User: My target is the bacterial glycine cleavage system H protein: MKYTEEHEWLRVEDDVVVVGITAHASEQLGDVVFVELPEVGTEVSKDDDAVVIESVKAASDILSPLDGEIVEVNEVLADEPGKVNEDPEGDAWFFKIKASDPSQMDDYMDEAAYKKFIG

My starting design is an antibody Fv: VH: QVQLVQSGPEVKKPGASVKVSCKASGYSILLRDFSWVRQAPGQGLEWLGWIYAFRRETNYAQKFQGRVTMTTDTSTSTASMELRSLRSDDTAVYYCARIALLLNPRDPSDPIKYFDPWGQGTLVTVSS VL: DIQMTQSPVSLSASVGDRVTITCRASQSIGSYLNWYQQKPGRAPKLLIYYASKLQTGGPSRFSGRGSETEFSLTISSLQPEDFATYYCQQSSSDSYTFGQGTKLEIK

Predicted starting complex, target first:
Amino acid sequence: MKYTEEHEWLRVEDDVVVVGITAHASEQLGDVVFVELPEVGTEVSKDDDAVVIESVKAASDILSPLDGEIVEVNEVLADEPGKVNEDPEGDAWFFKIKASDPSQMDDYMDEAAYKKFIG
Amino acid sequence: QVQLVQSGPEVKKPGASVKVSCKASGYSILLRDFSWVRQAPGQGLEWLGWIYAFRRETNYAQKFQGRVTMTTDTSTSTASMELRSLRSDDTAVYYCARIALLLNPRDPSDPIKYFDPWGQGTLVTVSS
Amino acid sequence: DIQMTQSPVSLSASVGDRVTITCRASQSIGSYLNWYQQKPGRAPKLLIYYASKLQTGGPSRFSGRGSETEFSLTISSLQPEDFATYYCQQSSSDSYTFGQGTKLEIK
């Protein structure tokens, strides 16, 4: 499992990478009231816009951490955005991406490094 | 990818108003936040204000309070800026820019903000 | 409003030179500082955000540093395409203010 400095988590599942935000980010953002997901089939580069979230405290753009194709999105979040607060690292994953360059994962943090990063 | 295309050049007389539009493509304008910046000939960048479309909030630079209005229209994916009571020193290129809002590594509740992308600019000339 | 002061106002340098442009804030802005590059007749383009983060796809010869009130942009080896005006911008408050710009001319 890999983590970005922008508080995304990345989990490899077979030939795709599942992406969401960490429990830390979810707690700091407060109640999430809106989620806009990318369109399935979208080709993205690293740092392209992927997800938009709005919480009671802030709006945030969530960028793709990898180059690739969006192959699945968690459509329940559009109807139930509060799931991002309930189970951010489980059921509230945002999208699955088929990475075109898996080596982009190599520079991201493991769990121990991420825990140290957030203090 | 988000792209911003602005309305064409304008020539106005002193005392008139001008409305510059900025059409976004890619993502819903309802959640997109925009800023307006101008640049007089041979001068630097001057911030005019921003509009946060989701919350329908605006904040205008003190210099432009009372003369500027910023709006969005989700049905046309368009942000607009109107500048009233024009003077010759309002001659400038007017830019729209999207305000990106990134999760902050140190404080996720306080996003990192920057302007990207920018529109191509709209020349407004104010002359008699 | 937070005042942003850049120096120098203009600068001439040769291809291959190391160039540093500075930006000073009138009050602490943490790391909420961005750098934009603007070529003549073009819109500004984001180069550096959050004081030191290079925009994806940006040339690695550009780097930013600083915090609080003192910031700098460095080009490690100047290229002909770096002829431009550079602007810093604070984003710590709701009033996004720009420095007055630094025009970089290539000898």
């Amino acid at each position: 499992m890999k983590y970005t400095e922008e508080h995304e988590w990345l989990r490899v599942e077979d030939d795709v990478v599942v992406v969401g935000i960490t429990a830390h980010a979810s707690e700091q953002l407060g109640d999430v009231v809106f989620v806009e997901l990318p369109e399935v089939g979208t080709e993205v580069s690293k740092d392209d816009d992927a997800v938009v979230i709005e919480s009671v405290k802030a709006a945030s753009d969530i960028l793709s951490p990898l180059d690739g194709e969006i192959v699945e999105v968690n459509e329940v979040l559009a109807d139930e955005p509060g799931k991002v607060n309930e189970d951010p690292e489980g059921d509230a994953w945002f999208f699955k991406i088929k990475a075109s360059d898996p080596s982009q994962m190599d520079d991201y943090m493991d769990e121990a490094a991420y825990k140290k990063f957030i203090g | 990818q988000v792209q911003l295309v602005q309305s064409g050049p304008e020539v106005k007389k002193p005392g008139a108003s001008v409305k510059v539009s900025c059409k976004a493509s890619g993502y819903s304008i309802l959640l997109r936040d925009f800023s307006w910046v101008r640049q007089a000939p041979g001068q630097g960048l001057e911030w005019l204000g921003w509009i946060y479309a989701f919350r329908r909030e605006t904040n205008y630079a003190q210099k432009f309070q009372g003369r500027v209005t910023m709006t969005t229209d989700t049905s046309t994916s368009t942000a607009s800026m109107e500048l009233r009571s024009l003077r010759s020193d309002d001659t400038a290129v007017y830019y729209c820019a999207r305000i990106a809002l990134l999760l902050n590594p140190r404080d996720p509740s306080d996003p990192i903000k920057y302007f990207d992308p920018w529109g191509q600019g709209t020349l407004v000339t104010v002359s008699s | 409003d937070i005042q942003m002061t850049q120096s120098p106002v203009s600068l001439s340098a040769s291809v291959g030179d190391r160039v540093t442009i500075t930006c000073r804030a009138s009050q602490s802005i943490g790391s909420y500082l961005n750098w934009y590059q603007q070529k003549p007749g073009r819109a500004p383009k984001l180069l550096i955000y959050y004081a030191s983060k290079l925009q994806t796809g940006g040339p690695s010869r550009f780097s930013g540093r600083g915090s609080e009130t003192e910031f700098s942009l460095t080009i490690s080896s100047l290229q002909p395409e770096d002829f431009a005006t550079y602007y810093c911008q604070q984003s710590s408050s709701d009033s996004y203010t720009f420095g007055q710009g630094t025009k970089l001319e290539i000898k």

How does it sit on the target?

Reply: All structures and binding effects here are computed, with none measured experimentally. Numbering runs sequentially along each chain.

Heavy-chain CDR-H3 supplies much of the interface. Its Arg98 forms salt bridges with target Asp49 and Asp61, its Leu101, Leu102 and Leu103 lie against the surface, and its backbone hydrogen-bonds to target His7. Heavy-chain Leu31 and Phe54 meet target Phe34, while heavy-chain Arg32 and Arg55 pair with target Asp61 and Glu54, respectively. Light-chain Lys53 and Thr56 reach target Glu5 and Asp47. This design is our first template.

User: What does heavy-chain Leu101Val do in CDR-H3?

Reply: Predicted affinity is much lower. Like leucine, valine touches target Ala59 and hydrogen-bonds through its backbone to target Asp61. Nearby packing shifts, with heavy-chain Leu103 losing target Ile62 and gaining His7. Branching next to the backbone may unsettle the loop, though the contacts hardly explain so large a drop.

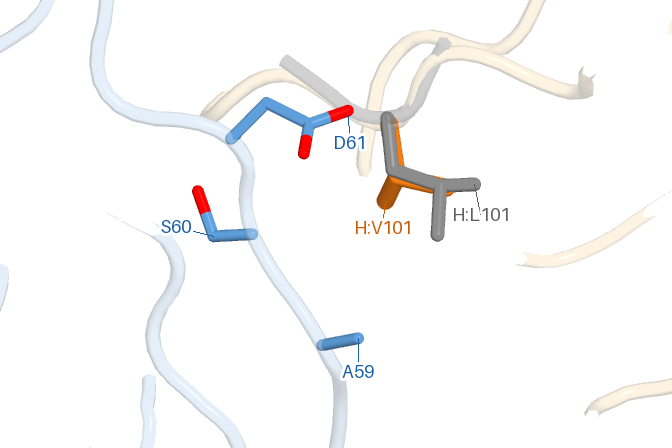
Heavy-chain Leu101Val is shown with the old side chain gray, the new one orange, and target Ala59, Ser60 and Asp61 blue. The close-ups each come from a single predicted structure, whose polar contacts are dashed; a bond that most other predictions lack is treated as absent in the text.

User: And next door, heavy-chain Leu102Trp?

Reply: This variant has far lower predicted affinity. Leucine rests against target Leu63, whereas the tryptophan cannot be placed reliably. Its double ring may be too bulky, but no dependable geometry confirms that.

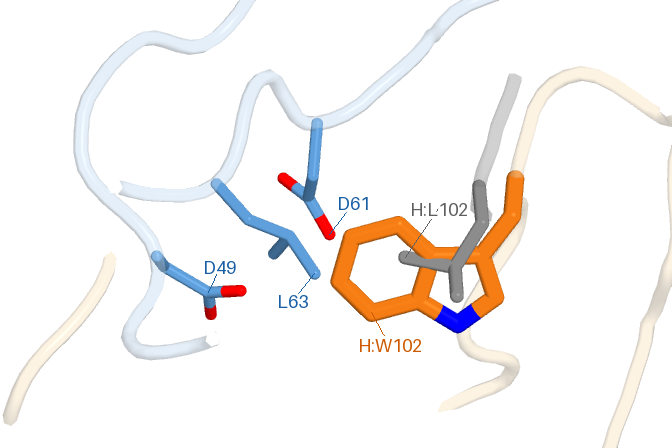
Heavy-chain Leu102Trp appears with target Asp49, Asp61 and Leu63.

User: What about heavy-chain Ile99Ser/Ser109Lys, both in CDR-H3?

Reply: Together they lower predicted affinity sharply. Both original residues only graze the target. The new serine makes no stable contact, and the lysine lies against target Lys57, bringing like charges together. Heavy-chain Arg98 also loses its salt bridge to target Asp61. Either edit could be responsible.

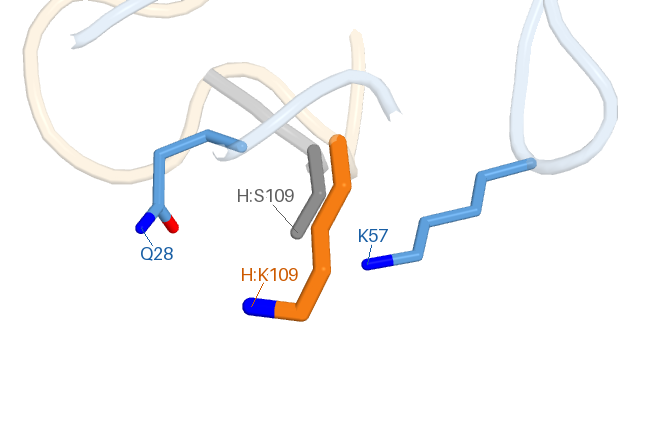
Heavy-chain Ser109Lys is drawn with target Gln28 and Lys57.

User: How does heavy-chain Phe54Gly fare in CDR-H2?

Reply: Predicted affinity falls a long way. The phenyl ring fits against target Phe34 and Glu54, while glycine only brushes the glutamate. Losing that aromatic packing is a likely cause, although some CDR-H3 contacts with target His7 disappear too.

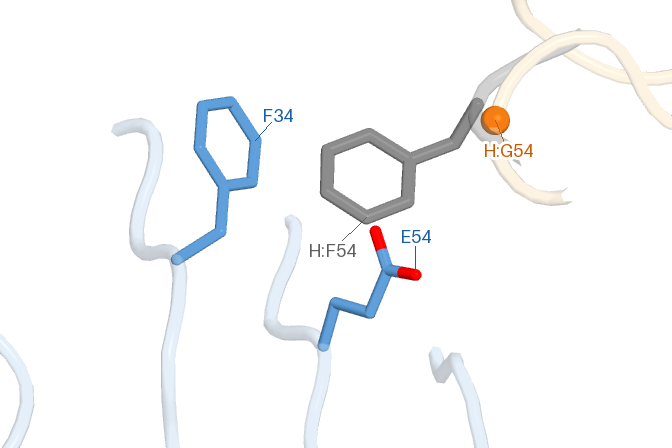
Heavy-chain Phe54Gly is shown with target Phe34 and Glu54.

User: What happens with heavy-chain Arg98Glu in CDR-H3?

Reply: The result is much lower predicted affinity. Arginine bridges target Asp49 and Asp61, and the glutamate's placement is uncertain. A negative side chain would probably be repelled by that acidic pair.

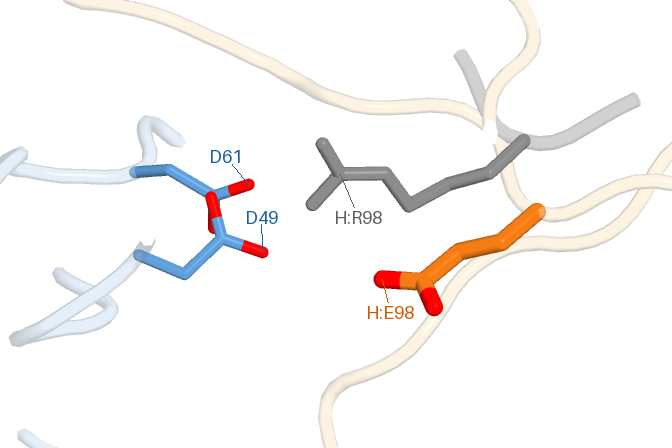
Heavy-chain Arg98Glu appears with target Asp49 and Asp61.

User: And heavy-chain Leu31Ile/Phe54Val, across CDR-H1 and CDR-H2?

Reply: Predicted affinity is far lower than the template's. Both original side chains contact target Phe34, and neither replacement does. Isoleucine skims target Asp49, while valine keeps only target Glu54. New packing from heavy-chain Ile29 onto target Pro38 and Ala50 apparently cannot compensate, but the two edits' effects are not separable.

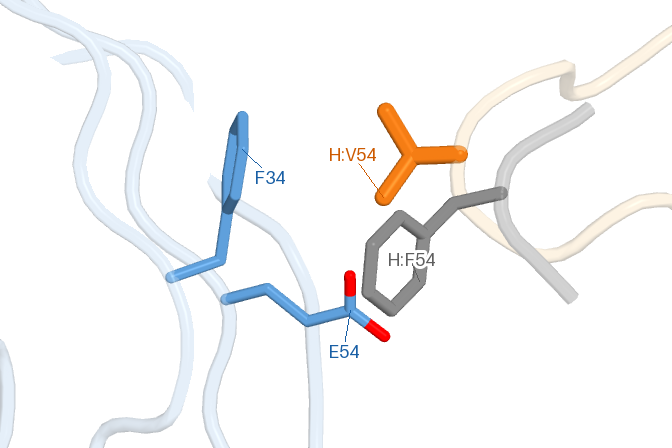
Heavy-chain Phe54Val is drawn with target Phe34 and Glu54.

User: What does heavy-chain Leu31Val do by itself?

Reply: It lowers predicted affinity. Leucine reaches target Phe34, but valine has no consistent partner, suggesting that it is too short for this hydrophobic patch. Heavy-chain Asn104 and Pro108 also lose contact with target His7.

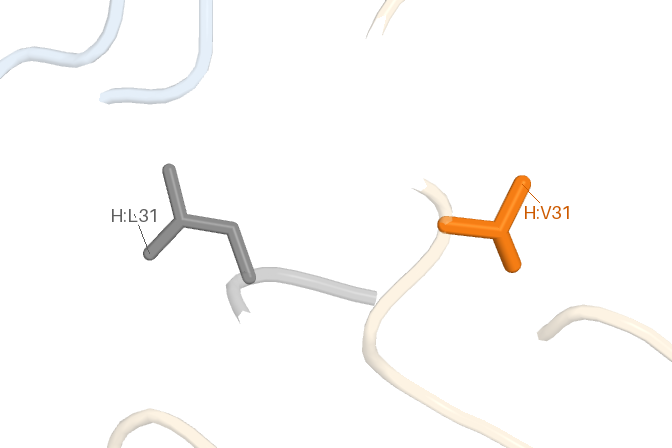
Heavy-chain Leu31Val is shown with the old binder overlaid on the new pose and no target residue near enough to draw.

User: How about heavy-chain Phe54Trp/Leu102Ser?

Reply: Predicted affinity is lower with this pair. Tryptophan preserves the packing against target Phe34 and Glu54, but serine gives up target Leu63 and scarcely reaches Asp61. Hydrogen bonds to target Ser55 and His7 vanish as well. The lost leucine contact may matter, though tryptophan could share the blame.

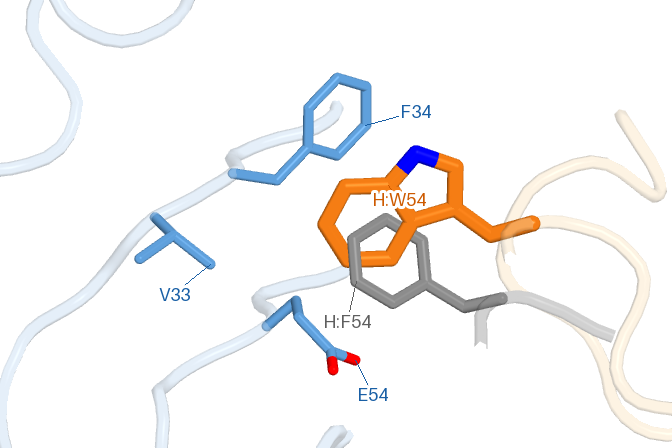
Heavy-chain Phe54Trp appears with target Val33, Phe34 and Glu54.

User: And heavy-chain Phe54Leu?

Reply: Predicted affinity drops steeply. Leucine still meets target Phe34 but no longer covers Glu54, and heavy-chain Arg55 loses its hydrogen bond to the backbone of target Ser55. Hydrophobicity alone seems insufficient where a flat ring can span two neighbors.

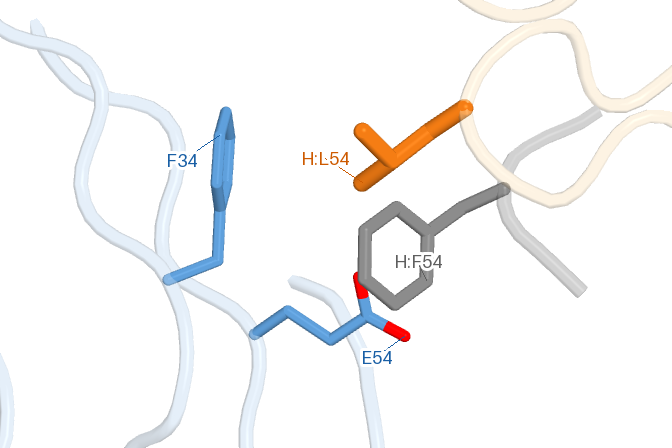
Heavy-chain Phe54Leu is drawn with target Phe34 and Glu54.

User: What comes of heavy-chain Leu101Tyr?

Reply: Predicted affinity is higher, and this variant becomes the template. Tyrosine keeps the contact with target Ala59 and the backbone hydrogen bonds to Asp61, while adding packing against target Ser60 and Asp61. Heavy-chain Leu103 also gains target His7. A flat ring may lie along this target strand better than a branched side chain.

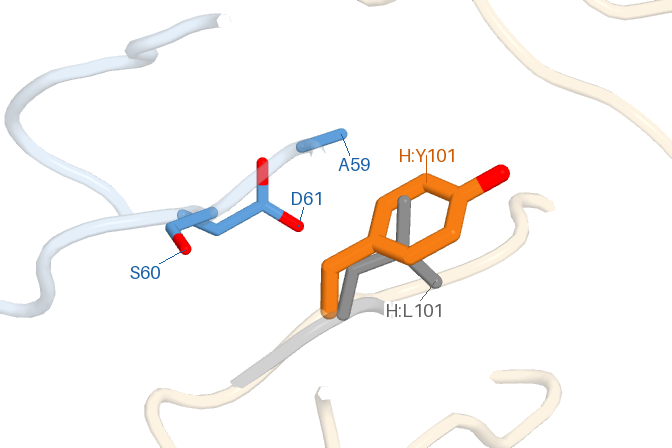
Heavy-chain Leu101Tyr is shown with target Ala59, Ser60 and Asp61.

User: On that template, what does heavy-chain Ile29Tyr do in CDR-H1?

Reply: Predicted affinity is essentially unchanged, so the edit is not kept. In this template's model, isoleucine touches target Pro38, Asp49, Ala50 and Val52. Tyrosine instead meets target Glu36, Asp49 and Ala50 and hydrogen-bonds to that alanine's backbone. The gains and losses plausibly cancel.

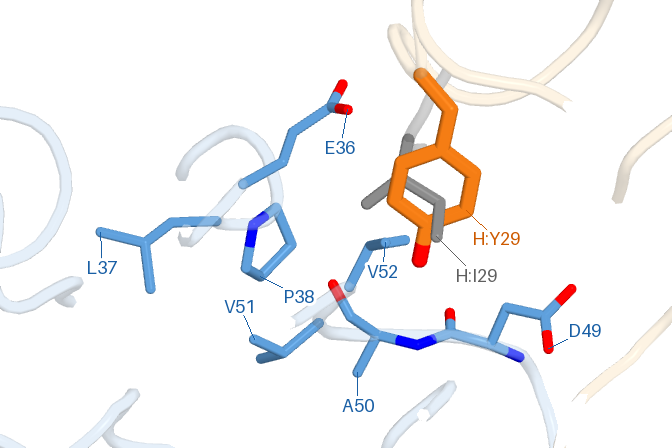
Heavy-chain Ile29Tyr appears with target residues including Glu36, Pro38, Asp49, Ala50 and Val52.

User: And heavy-chain Arg32Tyr/Leu102Ala, in CDR-H1 and CDR-H3?

Reply: This combination gives far lower predicted affinity. In the current template, the arginine lies against target Phe34 and pairs with Glu36, while the leucine contacts target Leu63. Neither replacement has a trustworthy modelled position. Removing both a charge pair and hydrophobic packing could explain the drop, with each edit's share unknown.

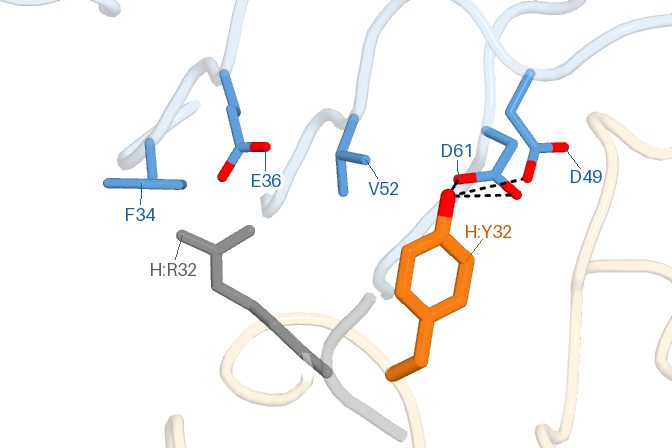
Heavy-chain Arg32Tyr is drawn with target Phe34, Glu36, Asp49, Val52 and Asp61.

User: What about heavy-chain Phe54Tyr?

Reply: Predicted affinity is much lower. Phenylalanine here contacts target Val33, Phe34 and Glu54, and tyrosine loses the valine. Some CDR-H1 packing on target Glu36, Thr42 and Asp49 also goes. The added hydroxyl may fit poorly and shift the neighboring loop.

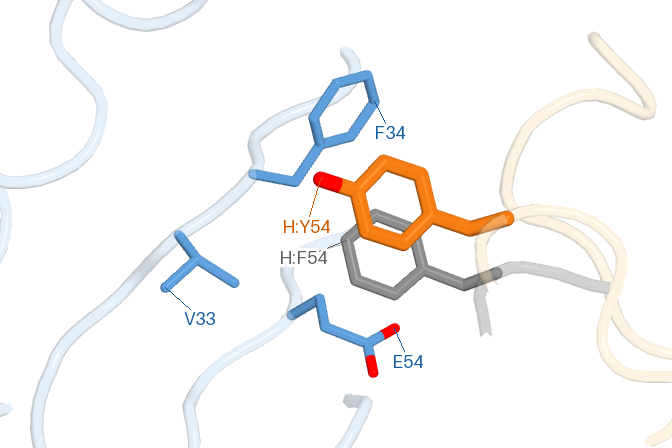
Heavy-chain Phe54Tyr is shown with target Val33, Phe34 and Glu54.

User: How does heavy-chain Leu30Lys/Asn104Gly fare, in CDR-H1 and CDR-H3?

Reply: The pair raises predicted affinity, and both edits join the template. Leucine contacts target Glu36 through packing and a backbone hydrogen bond, whereas lysine has no persistent contact in this model. Glycine retains asparagine's backbone hydrogen bond to target His7, and heavy-chain Pro108 and Ser109 gain target His24 and Lys57, respectively. Glycine may let the loop settle, and lysine may suit the acidic target, but neither is tested alone.

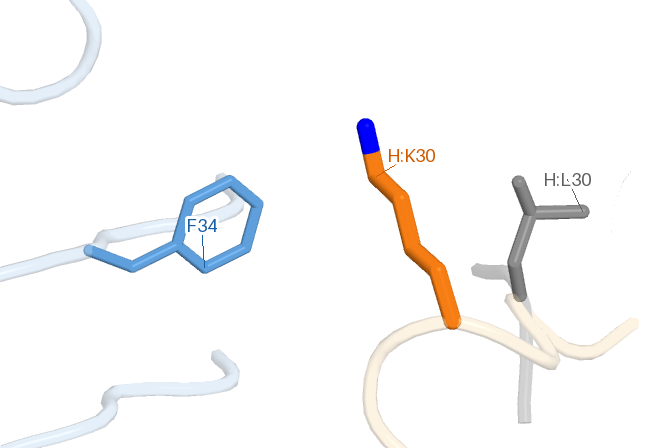
Heavy-chain Leu30Lys appears with target Phe34, with the old binder overlaid on the new pose.

User: What does heavy-chain Tyr101His do?

Reply: It gives higher predicted affinity, so histidine enters the template. Both rings touch target Ala59, with the same backbone hydrogen bonds to target Asp61. Heavy-chain Tyr52 actually loses its contacts with target Glu54 and Ala59. A smaller ring may fit more easily, but the contacts do not explain the gain.

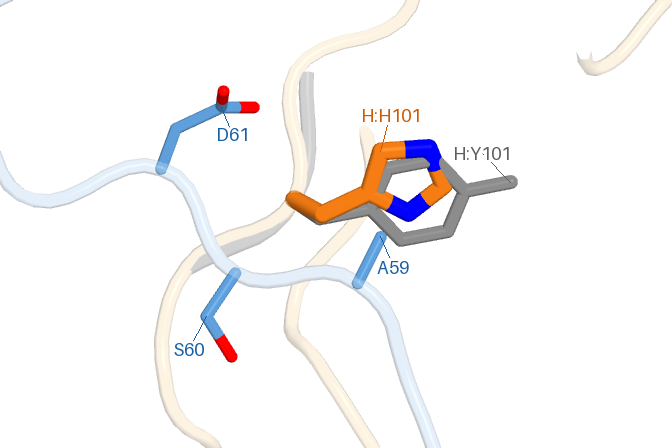
Heavy-chain Tyr101His is drawn with target Ala59, Ser60 and Asp61.

User: And heavy-chain Asp107Gly in CDR-H3?

Reply: Predicted affinity is far lower, and the template stays. Aspartate only grazes target Gln28, and glycine makes similarly faint contacts. However, heavy-chain His101 loses target Ala59, and heavy-chain Pro108 trades target His7 and Ala25 for Leu29. The aspartate may therefore help hold the loop's shape.

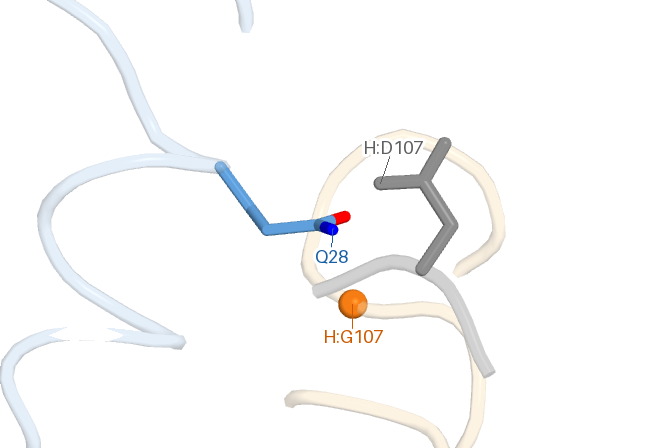
Heavy-chain Asp107Gly is shown with target Gln28.

User: Which design is best overall?

Reply: It is the one carrying heavy-chain Leu30Lys/Leu101His/Asn104Gly, with much higher predicted affinity than the start and a confidently modelled interface. In the model of this final complex, the backbone of heavy-chain Lys30 does hydrogen-bond to target Glu36.

Its sequence is: VH: QVQLVQSGPEVKKPGASVKVSCKASGYSIKLRDFSWVRQAPGQGLEWLGWIYAFRRETNYAQKFQGRVTMTTDTSTSTASMELRSLRSDDTAVYYCARIAHLLGPRDPSDPIKYFDPWGQGTLVTVSS VL: DIQMTQSPVSLSASVGDRVTITCRASQSIGSYLNWYQQKPGRAPKLLIYYASKLQTGGPSRFSGRGSETEFSLTISSLQPEDFATYYCQQSSSDSYTFGQGTKLEIK

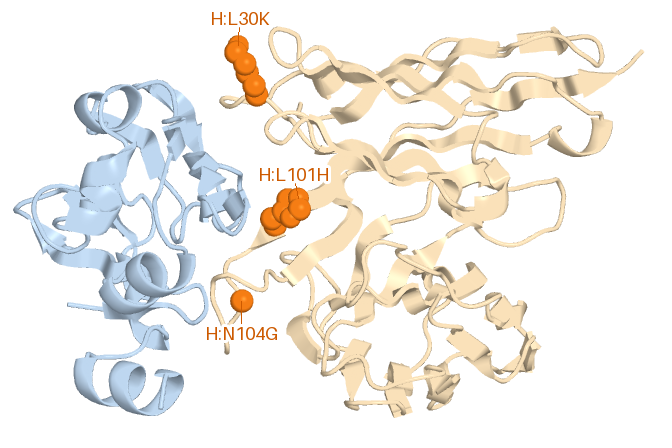
The whole final complex shows the target in pale blue and the binder in pale orange, with side chains that differ from the start as orange spheres.

User: What does this target want from a binder?

Reply: The predictions favor positive charges facing its acidic surface: heavy-chain Arg98 at target Asp49 and Asp61, heavy-chain Arg32 at target Glu36, and heavy-chain Arg55 at target Glu54. Of these, only the first is tested alone. Around target Phe34, they favor phenylalanine at heavy-chain position 54 and leucine at 31.

In heavy-chain CDR-H3, they favor a flat ring at 101, preferably histidine, with its backbone bonded to target Asp61, and leucine at 102 against target Leu63. Heavy-chain Gly104 and Lys30 are supported as a pair. Heavy-chain Leu103, Pro105 and Pro108 surround target His7, and light-chain Lys53 and Thr56 add polar contacts, though no variant probes them.

On the heavy chain, the predictions argue against reversing the charge at 98, shortening 31 or 101 to valine, replacing Phe54 even with tyrosine, putting tryptophan at 102, or swapping Asp107 for glycine, however little it touches the target.